Q: Which surface of the target does this binder cover? The target is the PSP1 C-terminal domain of Bacillus subtilis stage 0 sporulation protein YaaT: RKVIRVADDRDLLIVEENKQEALSAFDICQKKVIEHGLDMKLVDVEFTFDRNKVIFYFTADGRVDFRELVKDLASIFKTRIELRQI

The starting design is an 83-residue helical minibinder: SRERLKEEARRLLSRAGKRIEREGSEEEFETFRRFFRAYRRFMDEGDEGALDEIIRLARQIIRISGDPNVVRMLSIFREIRAQ

Computed backbone of the complex, before any changes:
Amino acid sequence: RKVIRVADDRDLLIVEENKQEALSAFDICQKKVIEHGLDMKLVDVEFTFDRNKVIFYFTADGRVDFRELVKDLASIFKTRIELRQI
Amino acid sequence: SRERLKEEARRLLSRAGKRIEREGSEEEFETFRRFFRAYRRFMDEGDEGALDEIIRLARQIIRISGDPNVVRMLSIFREIRAQ
């Protein structure tokens, strides 16, 4: 079941583009967290290699209502959104 | 075992994150973000090379706050690296 594929220059370019977009997504999400006054801190953002999902890693000590945040992120990114508490 | 140590580390990470969100400084939180990225490389991707970075960043967090969860995580990752 192990798939062995040599990473080529196209794979490396995709990885760099995903990294740059994750940096932008972090900033966008952080601004939305502030805008909505949510009591949480965004820790990291990751796009999956195939870009079918973006994962927002967060920490919060209490309960947070994510409904408006998720709505905004889904509208902006046009990709499946996952919020994952660490 | 390694699995048992990793399970404990996951619980400690969550506790540290909650405290840092509640009362951590910007400096501690930024260090914690870097720590979390190295932690994921090891825990999720199996990158053994991340262990040195995890340990280095844990020491930095401890210097800032002395967080007992991070103190225990440092001990765990040092034990894992020694295996």
């Amino acid at each position: 079941r192990k798939v062995i594929r040599v990473a080529d220059d196209r794979d490396l370019l995709i990885v760099e583009e995903n990294k740059q977009e994750a940096l932008s997504a972090f900033d966008i999400c952080q601004k939305k967290v502030i805008e909505h006054g949510l009591d949480m801190k965004l820790v990291d953002v990751e796009f999956t290699f195939d870009r079918n999902k973006v994962i927002f890693y967060f920490t919060a000590d209490g309960r947070v209502d994510f409904r408006e945040l998720v709505k905004d992120l889904a509208s902006i990114f046009k990709t499946r959104i996952e919020l994952r508490q660490i | 075992s390694r699995e048992r140590l990793k399970e404990e580390a996951r619980r400690l990470l969550s506790r540290a994150g909650k405290r840092i969100e509640r009362e951590g400084s910007e400096e501690e939180f930024e260090t914690f973000r870097r720590f979390f990225r190295a932690y994921r490389r090891f825990m999720d991707e199996g990158d053994e090379g991340a262990l040195d970075e995890i340990i280095r960043l844990a020491r930095q967090i401890i210097r800032i706050s002395g967080d007992p969860n991070v103190v225990r995580m440092l001990s765990i990752f040092r034990e894992i690296r020694a295996q």

A: Mostly strands and adjoining loops, where the target's Val43, Tyr57 and Ile86 offer hydrophobic surface and its Asp39, Asp44, Glu46 and Asp61 supply negative charge. The binder's first two helices lie across them. All structures and binding outcomes here are computed from models, not measured.

Q: What does K18F/I20E/R22K/R40H do to binding?

A: Predicted binding becomes far weaker, so the starting design remains the current lead. The mutations replace the binder's Arg22 and Arg40, which form salt bridges with target Asp61 and Glu46. Disturbing those may matter, but the mutant has no reliable placement, and no single change can be blamed.

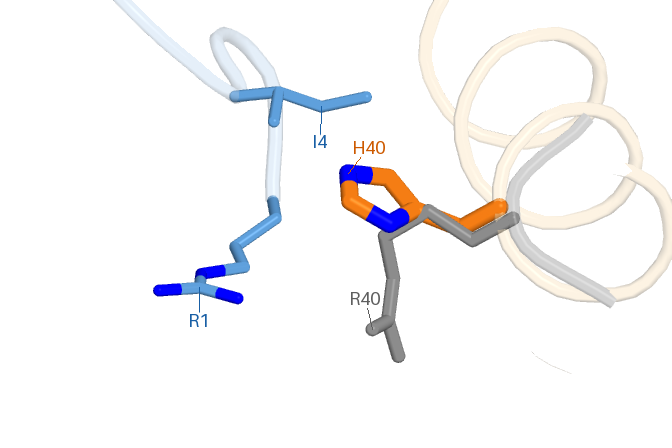
R40H near target Arg1 and Ile4, with the old binder overlaid on the new pose, the old side chain gray, the new orange and target residues blue. These views use one predicted model apiece and draw its polar contacts as dashes; the text follows the consensus of the predictions, so the two can differ.

Q: Would L13M/E21K be preferred over the current lead?

A: Yes, it is predicted to bind better, and both mutations carry forward. On the binder's first helix, Glu21 sits near the like-charged target Asp39. Lys21 keeps the packing and forms salt bridges to target Asp39 and Asp61, while Met13 only grazes target Ile86, where Leu13 packs. The charge reversal is the likelier cause, though it is not isolated.

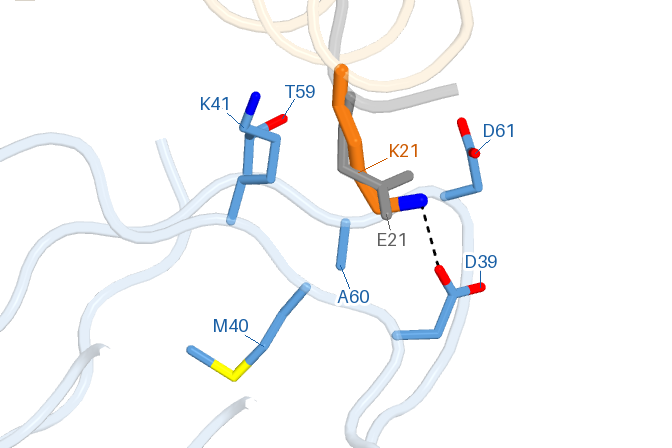
E21K among target Asp39, Met40, Lys41, Thr59, Ala60 and Asp61.

Q: Is M13L/G17N an improvement or a regression?

A: A large predicted regression, with no dependable pose. The backbone of binder Gly17 hydrogen-bonds to target Thr59, an approach that may leave no room for a side chain. Since the starting design accommodates Leu13, suspicion falls on Asn17.

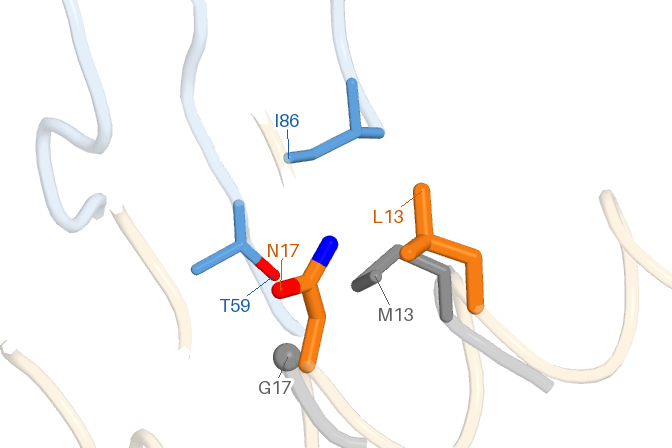
G17N and M13L with target Thr59 and Ile86.

Q: What consequence does K21Q/F36Q/R37N/R40H have?

A: Binding is expected to be much weaker, and the pose is uncertain. The binder gives up three positive side chains that pair with target Asp39, Asp61, Asp44 and Glu46. Its Phe36, which rests against target Val43, Tyr57 and Ile86, also becomes polar. Either kind of loss could contribute.

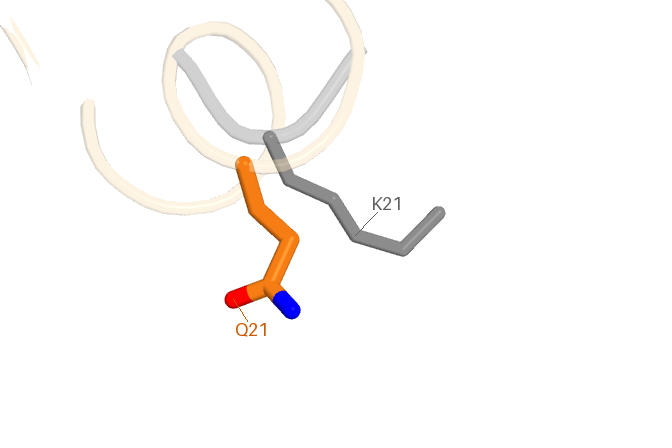
K21Q, with the old binder overlaid on the new pose.

Q: Would I20L/K21F engage the target better?

A: No, the predictions favor the current lead. Binder Phe21 covers the same patch as lysine without its salt bridges, and Leu20 just brushes target Lys41. Hydrogen bonds from binder Lys18 to target Thr59 and from binder Arg40 to target Tyr57 also disappear. This pair alone cannot show which mutation is responsible.

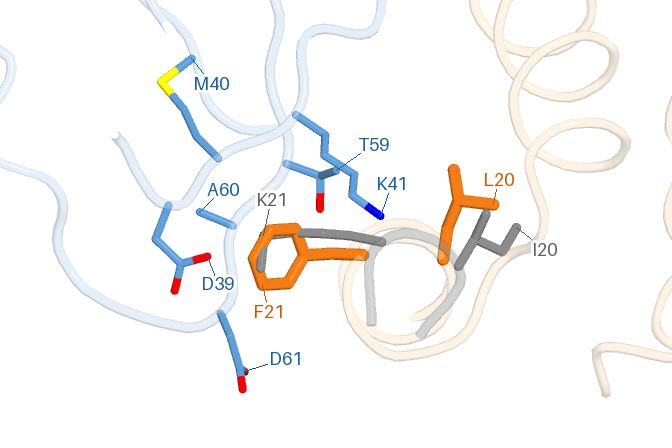
K21F and I20L beside target Asp39, Lys41, Thr59 and Asp61.

Q: Is G17L/R33W/F36V/R37Y a step forward or back?

A: A long step back in the models, which find no convincing pose. Leucine may crowd the binder's approach to target Thr59, and valine offers less packing surface than Phe36. The mutant also removes binder Arg33, which hydrogen-bonds to the backbone of target Val43, and Arg37, the partner of target Asp44.

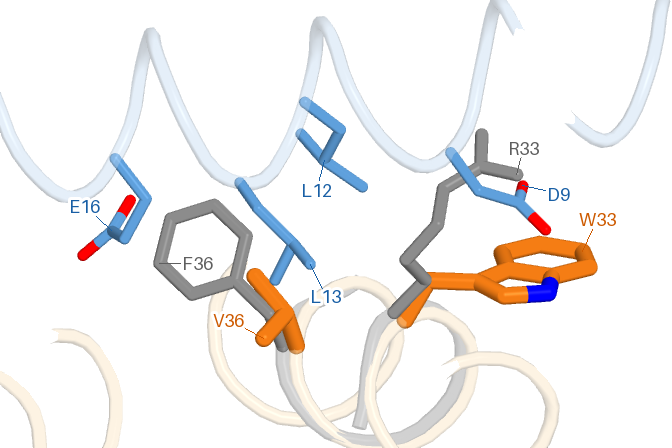
F36V and R33W near target Asp9, Leu12, Leu13 and Glu16, with the old binder overlaid on the new pose.

Q: How does K21W/F29Q affect binding?

A: Predicted binding weakens, and the binder shifts. Its Trp21 lies against target Lys41 and Val43 and hydrogen-bonds to the Leu42 backbone, while Gln29 loses the packing that Phe29 provides there. Both backbone hydrogen bonds to target Thr59 vanish. The large ring may be moving into space that Phe29 vacates.

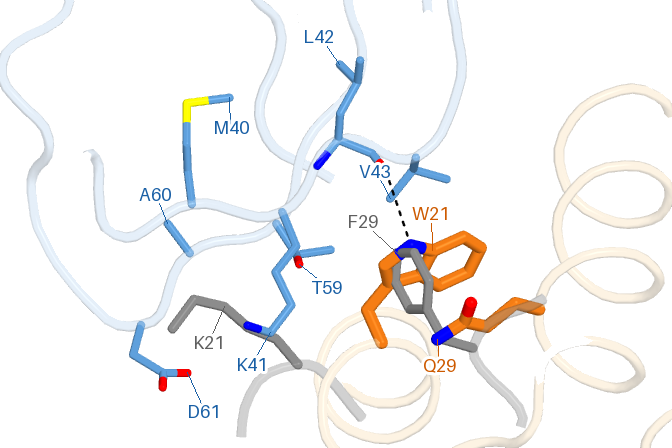
K21W and F29Q with target Lys41, Leu42, Val43 and Thr59.

Q: Would S14F/G17T/F36R/R40K be the better choice?

A: No, the current lead is predicted to bind far better, and the mutant cannot be placed reliably. Binder Ser14 hydrogen-bonds to the backbone of target Ile86, which a phenylalanine side chain cannot do. Added bulk at binder position 17 and a charge in place of Phe36 are also plausible costs.

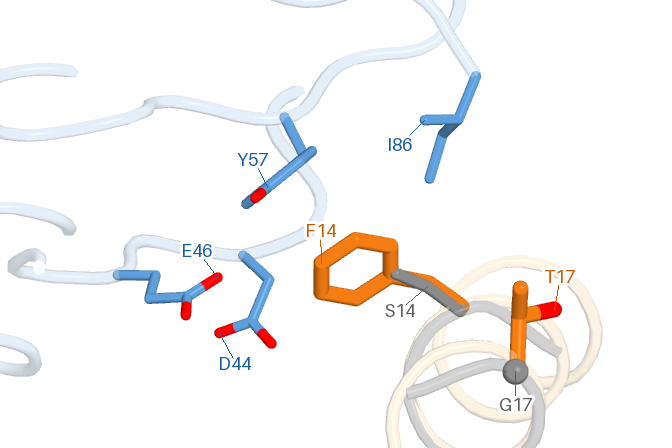
S14F and G17T near target Asp44, Glu46, Tyr57 and Ile86, with the old binder overlaid on the new pose.

Q: Does M13Y/F36I improve on the current lead or fall behind?

A: It falls far behind in predicted binding, with no trustworthy pose. Isoleucine keeps binder position 36 hydrophobic but may not reproduce the flat ring's reach across the target's strands. Alternatively, binder Tyr13 may be too bulky beside target Ile86.

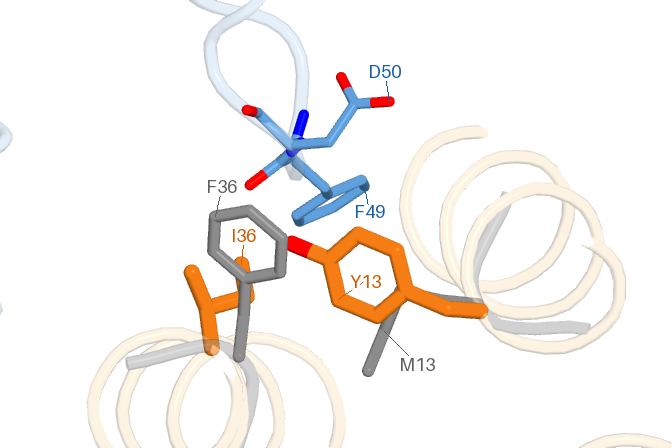
F36I and M13Y near target Phe49 and Asp50, with the old binder overlaid on the new pose.

Q: What follows from K18M/F29V/F36V/R37Y?

A: Much weaker computed binding, and an unresolved pose. Two binder rings that touch target Val43 shrink to valines, and the arginine paired with target Asp44 is gone. Thinner hydrophobic packing is a reasonable explanation, but the changes cannot be separated.

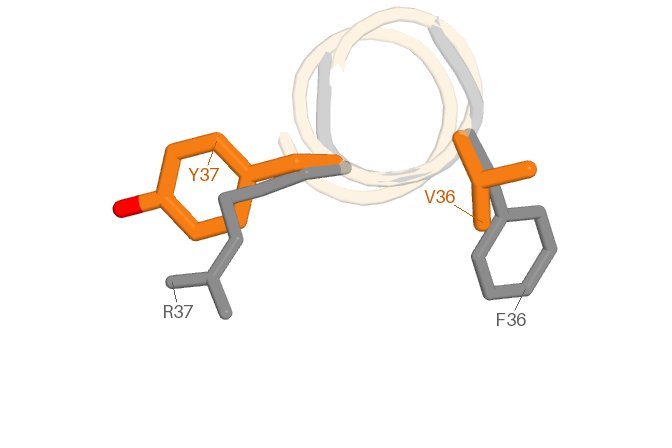
F36V and R37Y, with the old binder overlaid on the new pose.

Q: Would R33A/F36Y be preferred?

A: No, it is modelled to bind far worse, without a settled pose. Alanine cannot replace binder Arg33 against target Phe26 and Val43. Tyrosine keeps the ring at binder position 36 but adds a hydroxyl that may be costly to bury.

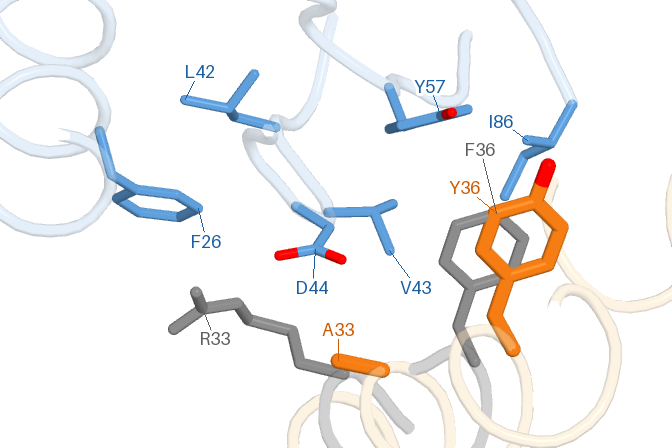
F36Y and R33A with target Phe26, Val43, Asp44, Tyr57 and Ile86.

Q: Is K21F/E53L a gain or a loss?

A: A slight predicted gain, and it becomes the current lead. Binder Phe21 lies against the target loops bearing Asp39 and Asp61, giving up lysine's salt bridges, while binder Arg22 regains packing against Asp61. Leu53, on the third helix, has no lasting target contact. Since K21F fares worse alongside I20L, the accompanying mutation seems to matter, though the contacts do not explain any benefit from Leu53.

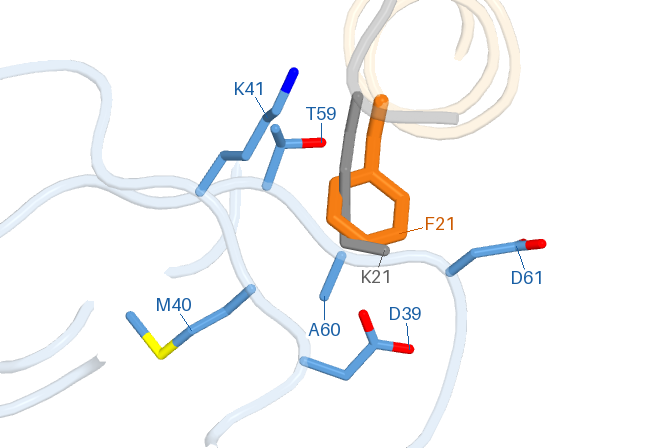
K21F among target Asp39, Met40, Lys41, Thr59, Ala60 and Asp61.

Q: What effect does F21K/S75E have?

A: Essentially none on predicted binding, so the current lead stays. Binder Lys21 restores the salt bridges to target Asp39 and Asp61, and Glu75, on the fourth helix, is off the interface. Charge pairing and ring packing may be worth about the same at position 21.

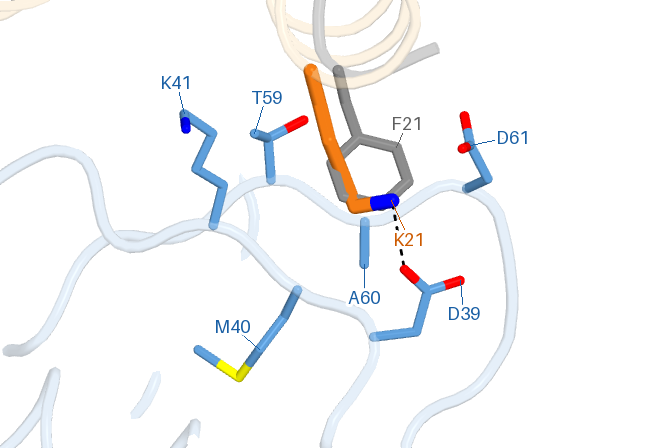
F21K beside target Asp39, Lys41, Thr59 and Asp61.

Q: Would E30Q/E45Y/R59E/I80L be favored over the current lead?

A: Yes, it is predicted to bind slightly better, and all four mutations carry forward. Binder Glu45 sits near target Glu46, whereas Tyr45 packs against it and forms a hydrogen bond. The other three positions make no consistent target contact, so replacing that repulsion is the likeliest contributor, though it is not tested alone.

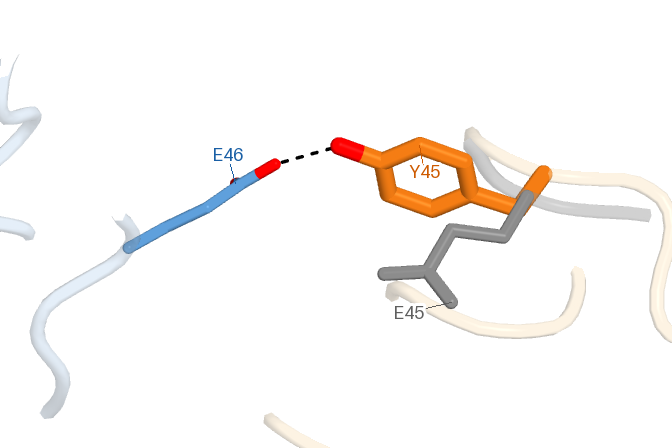
E45Y beside target Glu46.

Q: Is F21Y/E59R an improvement or a regression?

A: Neither; it is predicted to perform on par and is not kept. Binder Tyr21 retains the ring's packing and adds a hydrogen bond to the backbone of target Asp39, which may only repay the cost of taking the hydroxyl out of water. Binder position 59 stays off the interface.

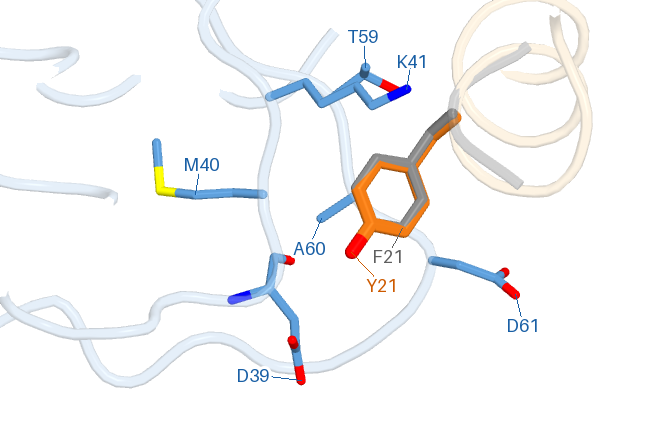
F21Y among target Asp39, Met40, Lys41, Thr59, Ala60 and Asp61.

Q: What does F21K/T31V do to binding?

A: Predicted binding is about unchanged, and the current lead stands. Binder Lys21 pairs with target Asp39 and Asp61, but binder Arg22 loses its own bridge to Asp61, possibly offsetting the gain. Neither threonine nor valine at binder position 31 makes sustained contact.

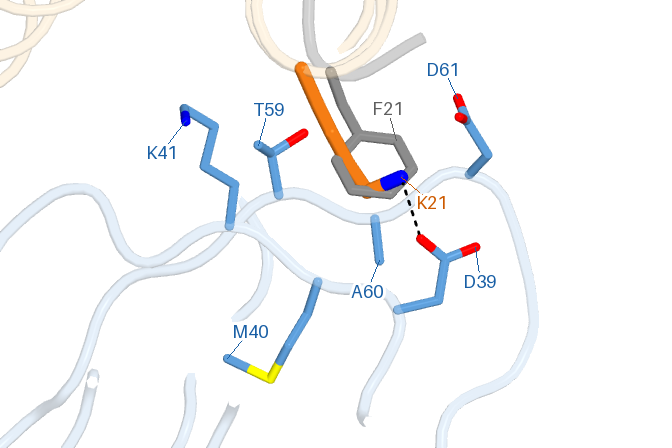
F21K with target Asp39, Lys41, Thr59 and Asp61.

Q: Which design comes out best overall?

A: The one carrying L13M/E21F/E30Q/E45Y/E53L/R59E/I80L, which has a confidently modelled interface and is predicted to bind far better than the start: SRERLKEEARRLMSRAGKRIFREGSEEEFQTFRRFFRAYRRFMDYGDEGALDLIIRLAEQIIRISGDPNVVRMLSIFRELRAQ

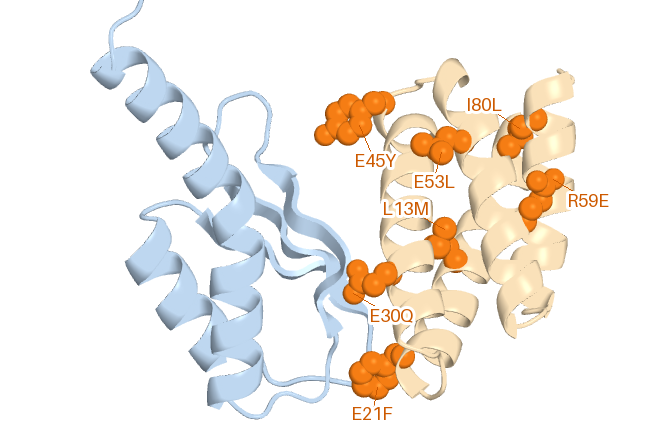
The final complex, with the target pale blue, the binder pale orange and side chains that differ from the start as orange spheres.

Q: What does this target want from a binder?

A: The predictions favor an aromatic center, with binder Phe29, Phe32 and Phe36 covering the patch around target Val43, Tyr57 and Ile86, and binder Arg33 reaching target Phe26. The target's acidic residues suit positive or hydrogen-bonding partners: binder Arg22 for Asp61, Arg37 and Arg40 for Asp44, and Arg40 and Tyr45 for Glu46. On the binder's first helix, the favored designs keep small Ser14 and Gly17, with phenylalanine, tyrosine or lysine performing similarly at position 21.

The models argue against acidic side chains at binder positions 21 and 45. Every mutant that enlarges Gly17 or replaces Phe36 or Arg40 is predicted to bind far worse. Those mutations always come with others, so keeping these residues is prudent, although their individual importance remains an inference.